Side-chain choices in a minibinder against a diphosphokinase

The target is 2-amino-4-hydroxy-6-hydroxymethyldihydropteridine diphosphokinase from Bacillales.

Target sequence: MSVAYLGLGSNIGDRDVMLAQAIKRLNGHPSVRVTDVSPLYETDPVGYEDQPPFLNMACRIETSLAPEALLAATLTIERELGRERTVRWGPRTIDIDLLLYDNTTLNTKDLTVPHPRLMERAFVLVPLLDILDNNERDWLPGPAEGSVDAAGVRRWTSNNWPVEFGHSES

Starting binder sequence: MPEVKQFEDAEDLVEFLRENAKDVEYVEFEPPGFLSGRPGIMADVGKPDIYALAYFESEEELREFVEKHKDLWEELEELIQ

This is the structural model for those sequences.
């Protein structure tokens, strides 16, 4: 049994509903248990000016899947939730990235863990730090404080968040 | 659950899609985004039930590759509809 942290983002449609559905799909996987979910944060898109703002969050999971199998599971969930029968340019309707997997460093052609942009993007790091277990903080590739400018990251409030699943005590 | 199949050579992905064109349900060209790691092509094939992937070293390589095979993407878009 391993611990992993995932980053999730959505900027199309009912963004919070999409993120909740992703968490539900993750927790429904027979080899995955969601143990904690972060608050939601709204961020402005960078580099692609036509997009609406993102909602971003992070979750903590326990899993028996190896990192590559976990990546495959997240890709399957992205496919299922974002599926339109079409040929298109991204971005995806829902984006799920593997941020951390135990205290492991992996750098294969398919997968880089810790995520290569984890420490560079406030919309990833801020929600991650809300839920990162104190005993697991040394899994980060560097010090968290002062690593990013949080100016464009805003707590997004919803009376229905966190959702009724994913609580660590349940 | 579909098998996830990663192609080391994106040309092999193209051959796979041409051979299974009637059963391709979705193709996405993913440039690097906020959370995206590597630029890539992802395709959902219903028979066989495969989620097929190929990755590129840069967005420029992805865009050149997509343009190179424009005939395929146009064909798939019509078949998917």
């Amino acid at each position: 049994m391993s611990v992993a942290y995932l980053g999730l983002g959505s900027n199309i449609g009912d963004r919070d509903v999409m993120l909740a559905q992703a968490i539900k799909r993750l927790n429904g996987h027979p080899s995955v248990r969601v143990t904690d979910v972060s608050p939601l944060y709204e961020t402005d898109p960078v580099g692609y000016e036509d997009q609406p703002p993102f909602l971003n969050m992070a979750c903590r999971i326990e899993t028996s899947l190896a990192p590559e199998a976990l990546l495959a599971a997240t890709l399957t969930i992205e496919r299922e939730l974002g599926r339109e029968r079409t040929v298109r340019w991204g971005p995806r309707t829902i984006d799920i990235d593997l941020l951390l997997y135990d205290n492991t460093t992996l750098n294969t052609k398919d997968l880089t863990v810790p995520h290569p942009r984890l420490m560079e993007r406030a919309f990833v790091l801020v929600p991650l730090l809300d839920i990162l277990d104190n005993n697991e903080r040394d899994w980060l590739p560097g010090p968290a404080e002062g690593s990013v400018d949080a100016a464009g990251v805003r707590r997004w409030t919803s009376n229905n968040w966190p959702v009724e699943f994913g609580h660590s005590e349940s | 659950m579909p098998e996830v199949k990663q192609f080391e050579d994106a040309e092999d992905l193209v051959e796979f899609l041409r051979e299974n064109a009637k059963d391709v349900e979705y193709v996405e060209f993913e440039p690097p985004g906020f959370l995206s790691g590597r630029p890539g092509i992802m395709a959902d094939v219903g028979k066989p039930d495969i989620y097929a992937l190929a990755y590129f070293e840069s967005e420029e390589e992805l865009r050149e590759f997509v343009e190179k095979h424009k005939d395929l993407w146009e064909e798939l878009e019509e078949l998917i509809q």

All structures and binding outcomes described here are computed predictions, not laboratory measurements.

Problem 1. The starting binder is the first template, the design against which a candidate is compared. Its Y51, in strand 4, rests against L75 and R79 on a target helix. What does Y51→F do?

Solution. Predicted affinity is higher, and this candidate becomes the template. F51 keeps both contacts and adds target T76. Elsewhere, binder E28 gains a salt bridge to target R92 and binder Y26 meets target R88, while binder P2 leaves the helix and binder Q6 loses its hydrogen bond to target D110. The patch probably suits a plain ring, which can lie against leucine and the arginine's carbon stem with no hydroxyl to accommodate.

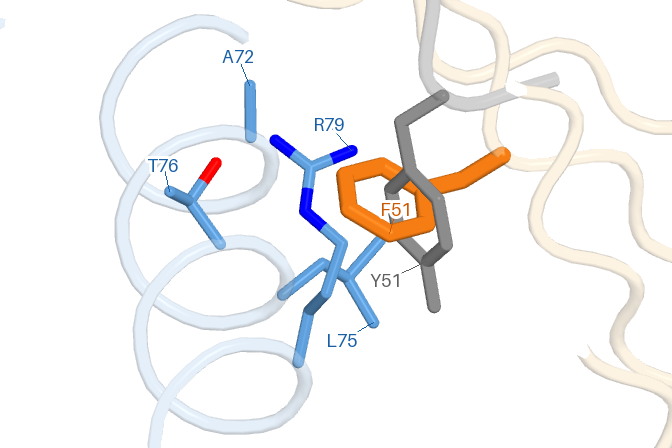
Y51→F beside target A72, L75, T76 and R79, with the old side chain in gray, the new one in orange and target residues in blue. Only one of the repeated predictions is pictured each time, with dashes for its possible hydrogen bonds; only those that persist from model to model count as bonds in the text.

Problem 2. Binder E59, in helix 2, makes no consistent contact with the target. How does E59→F fare?

Solution. Computed binding is about the same, so the template stays. F59 reaches target W89, and a few contacts shift elsewhere. Several binder residues already surround that tryptophan, which may leave little for another ring to add.

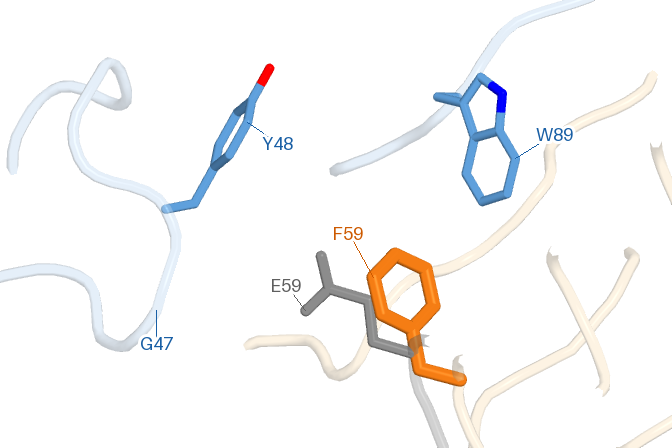
E59→F with target G47, Y48 and W89.

Problem 3. Binder F29, in strand 2, lies against target V87 and W89, and its backbone hydrogen-bonds to the backbones of target R88 and G90. What follows from F29→W?

Solution. The mutation is predicted to be damaging, and F29 is retained. W29 touches target R88 and W89, but the V87 contact and the backbone hydrogen bonds are gone. The larger ring probably cannot fit without disturbing the pairing between the binder and target strands.

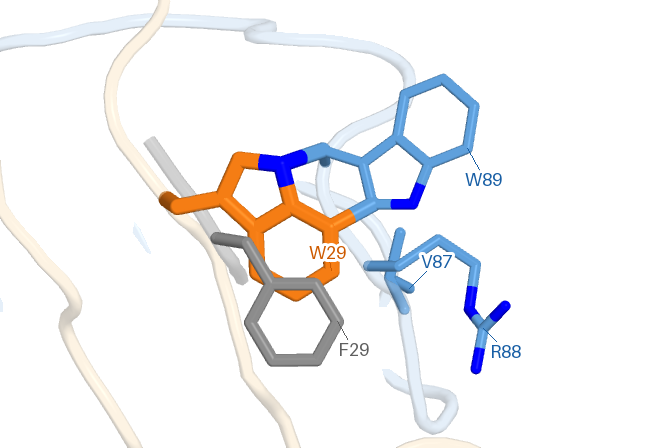
F29→W with target V87, R88 and W89.

Problem 4. In the template, binder loop residue F34 contacts target G9, F54, N56 and F123, and its backbone hydrogen-bonds to target R121. What is the effect of F34→E?

Solution. It is predicted to be tolerated, with no gain to carry forward. Of those partners E34 keeps only F54, and it sits near the like charge of target D95. The backbone of binder G37 gains a hydrogen bond to target R117. The loop may adjust to compensate, but the contacts do not fully explain why losing the ring costs so little.

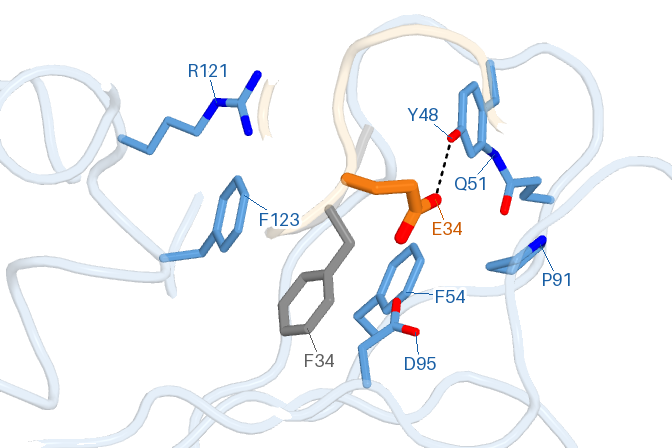
F34→E with target residues including F54, D95, R121 and F123.

Problem 5. Binder E28, in strand 2, touches target G90 and R92 and forms a salt bridge with that arginine. E28→D keeps the charge on a shorter side chain. How does the candidate compare?

Solution. Computed binding goes down, and the template keeps E28. D28 still touches target R92 and holds the salt bridge, but it no longer contacts G90. Binder Q6 also loses its contact with target D110. Charge alone seems insufficient: aspartate may hold the carboxylate at a less suitable distance, and it is generally less suited to strands than glutamate.

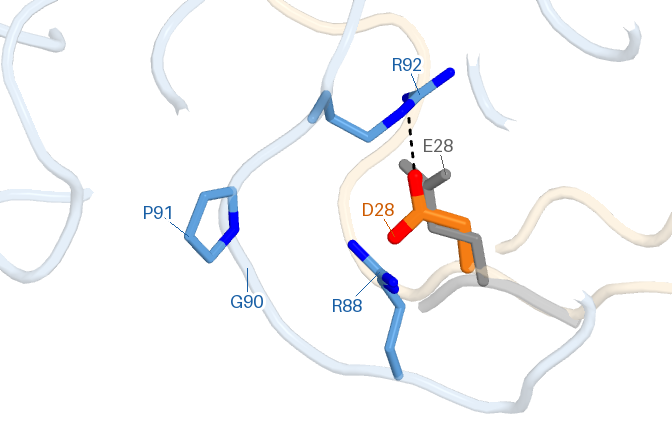
E28→D with target R88, G90, P91 and R92.

Problem 6. One candidate combines E28→W and E59→I. Binder E28 contacts target G90 and pairs with R92, while binder E59 has no regular partner. What happens?

Solution. Predicted affinity is far lower, and neither mutation is kept. The binder cannot be placed reliably on the target, so there are no new contacts to interpret. A bulky ring at position 28 could crowd the paired strands while removing a salt bridge, but its effect cannot be separated from that of I59.

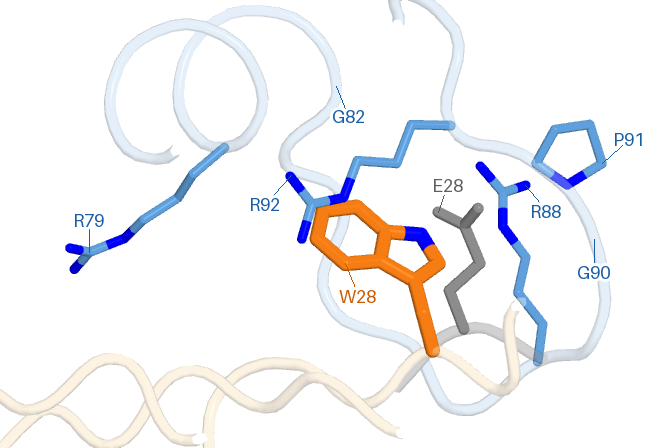
E28→W with target residues including R88, G90, P91 and R92.

Problem 7. Another candidate combines E28→S and P32→A. Binder E28 has the same contacts with target G90 and R92, and binder loop residue P32 only grazes target Y48. What does this pair do?

Solution. Computed binding holds roughly level, leaving the template unchanged. S28 has only marginal contact with target R88 and R92. A32 settles against target Y48, and its backbone hydrogen-bonds to target R121. These gains may offset the lost salt bridge, or that bridge may be dispensable when the replacement is small and neutral.

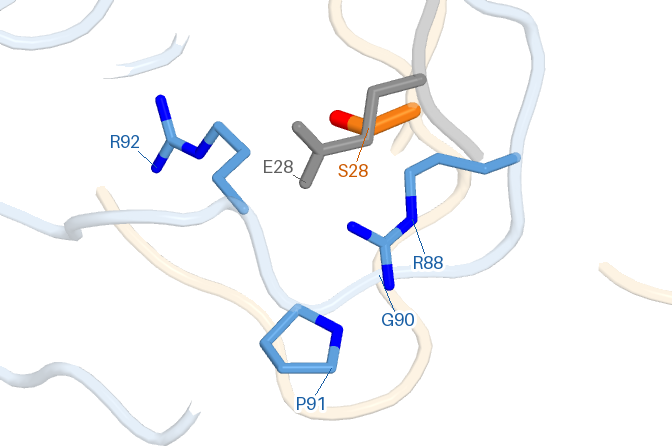
E28→S with target R88, G90, P91 and R92.

Problem 8. Binder Q6, in strand 1, touches target D110 and hydrogen-bonds to the backbone of target K109. What comes of Q6→T?

Solution. The mutation is predicted to be advantageous and joins F51 in the template. T6 lies against both K109 and D110 of this target loop and makes its hydrogen bond to D110. Threonine favors strands, and its short side chain probably presents a donor to the aspartate with less flexibility to lose than glutamine.

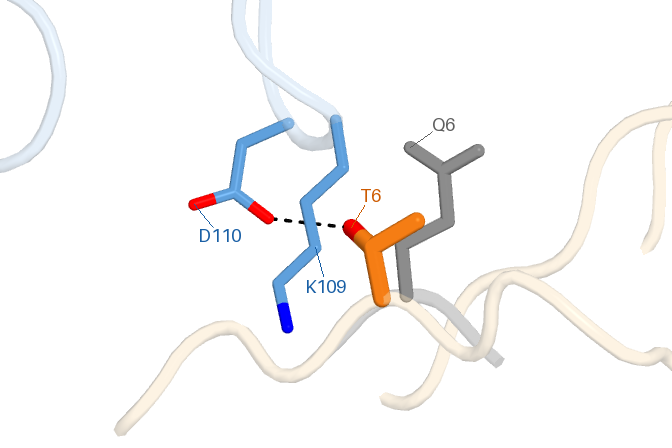
Q6→T with target K109 and D110.

Problem 9. Binder T6 now contacts target K109 and D110, with a hydrogen bond to the latter. How does T6→D change things?

Solution. This candidate has lower predicted affinity, so T6 stays. D6 still touches target K109, but it loses the hydrogen bond and places a negative charge near target D110. Repulsion and the missing donor probably outweigh any attraction to the lysine.

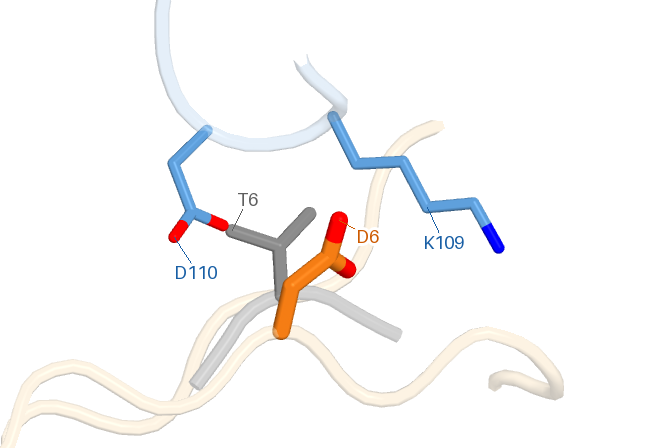
T6→D with target K109 and D110.

Problem 10. Binder R63, in helix 2, leans on target W89. What is the result of R63→L?

Solution. Predicted affinity is essentially unchanged, and so is the template. L63 touches the same tryptophan. This suggests that the contact uses the arginine's carbon chain and does not need its charge.

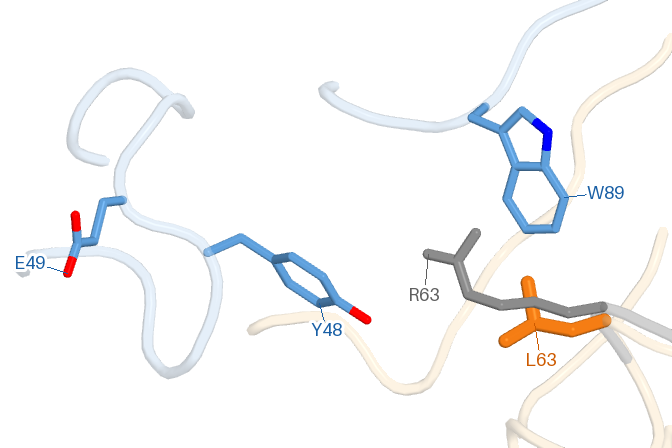
R63→L with target Y48, E49 and W89.

Problem 11. With binder R63 still against target W89, what does the unbranched side chain of R63→M do?

Solution. Methionine is also predicted to be tolerated and is not adopted. M63 keeps the contact with target W89, and binder Y55 gains a hydrogen bond to the backbone of target D110 with no evident benefit. Arginine, leucine and methionine all seem to offer the tryptophan enough nonpolar surface.

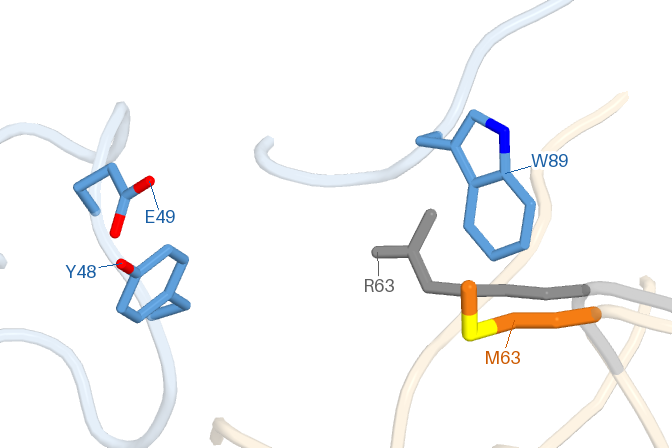
R63→M with target Y48, E49 and W89.

Problem 12. In the current template, binder Y26 in strand 2 contacts target T86, R88 and R92, while binder F34 touches target F123. How do Y26→E and F34→Q fare together?

Solution. Computed binding stays about where it was, and the template keeps both rings. E26 touches target E84 and forms a salt bridge with target R88. Q34 contacts target F54 and F123, with a backbone hydrogen bond to target R121. Binder E28 also pairs with target R88, and binder E77 hydrogen-bonds to target T86. The polar contacts may repay the lost aromatic packing, though neither mutation is tested alone.

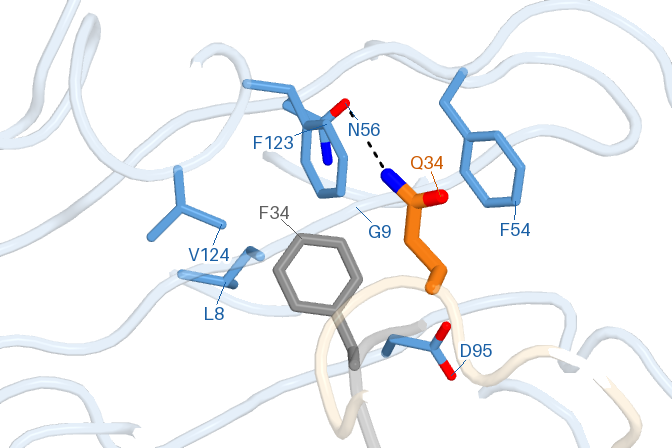
F34→Q with target residues including F54, N56, D95 and F123.

Problem 13. Binder F51 lies against L75, T76 and R79 of the target helix. What happens when F51→D puts an acid near that arginine?

Solution. Computed binding goes down sharply, and the candidate is set aside. No dependable arrangement of the complex emerges, so the contacts of D51 are unknown. A likely cause is that a small charged group cannot replace the ring's packing and is costly to bury beside leucine.

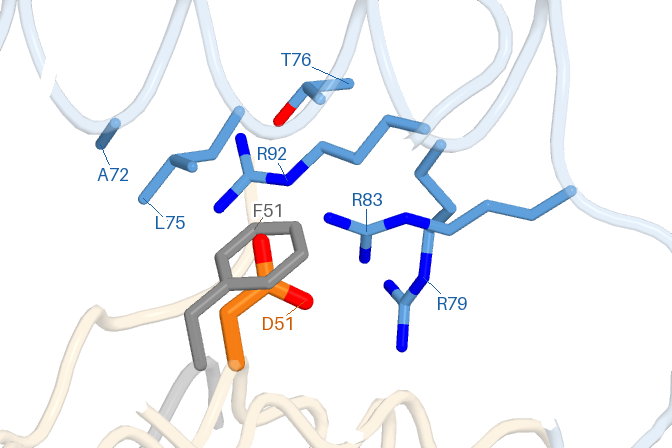
F51→D with target residues including A72, L75, T76 and R79.

Problem 14. Binder F51 again starts against target L75, T76 and R79. What does the neutral amide of F51→N do?

Solution. Predicted affinity is lower than the template's, though the drop is smaller than with aspartate, and F51 remains. N51 touches target L75 and hydrogen-bonds to R79 but loses T76. Binder M1 and P2 pick up contacts on this helix, while binder D44 loses its salt bridge to target R79. Taken together, the variants at position 51 suggest a preference for a large nonpolar side chain.

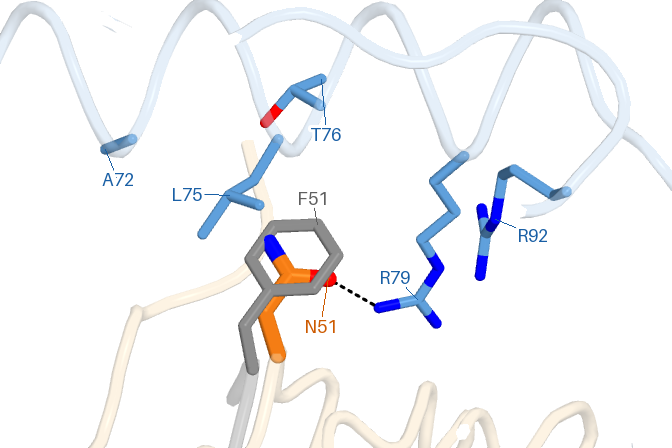
F51→N with target A72, L75, T76, R79 and R92.

Problem 15. Binder M42, in strand 3, touches target R92, and binder I80, in helix 2, rests on target R85 and T86. What is the effect of M42→R together with I80→L?

Solution. Computed binding goes up, and both mutations enter the template. R42 reaches the target helix, where it touches L75, hydrogen-bonds to that residue's backbone and forms a salt bridge with E78. It also stays against target R92 despite their like charges. L80 keeps the contacts of I80. Elsewhere, binder F34 gains target P91, and binder D44 loses its salt bridge to target R79. The arginine's new links are a plausible reason for the gain, but neither mutation can be credited separately.

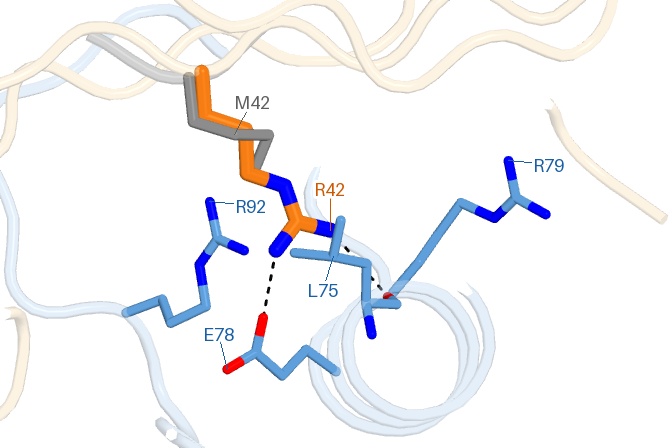
M42→R with target L75, E78, R79 and R92.

The best design of the series is this last template, which carries Q6→T, M42→R, Y51→F and I80→L. Its predicted affinity is far higher than that of the starting binder, and its interface is modelled with confidence.

Final binder sequence: MPEVKTFEDAEDLVEFLRENAKDVEYVEFEPPGFLSGRPGIRADVGKPDIFALAYFESEEELREFVEKHKDLWEELEELLQ

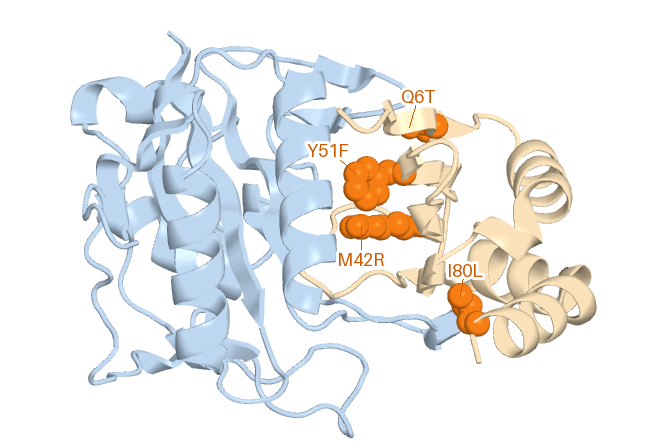
The whole final complex, with the target in pale blue, the binder in pale orange and the side chains that differ from the start as orange spheres.

The predictions favor a binder whose strand 2 pairs, through the backbones of V27 and F29, with target T86, R88 and G90. Phenylalanine suits binder position 29, where it joins binder P31, L62, R63 and V66 around target W89. Glutamate suits binder position 28, opposite target R92, although serine is tolerated in the company of A32.

Away from that strand, they favor a nonpolar ring at binder position 51 against target L75, T76 and R79, and a short hydrogen-bond donor, threonine, at position 6 beside target D110. Arginine at binder position 42, reaching target E78, is favored together with leucine at 80. Binder positions 26, 34, 59 and 63 appear more permissive, each accepting a different side chain in at least one candidate without a predicted gain.

The changes to avoid, by these predictions, are tryptophan at binder position 29, aspartate at 6 or 28, the pairing of W28 with I59, and small polar residues at 51, above all aspartate.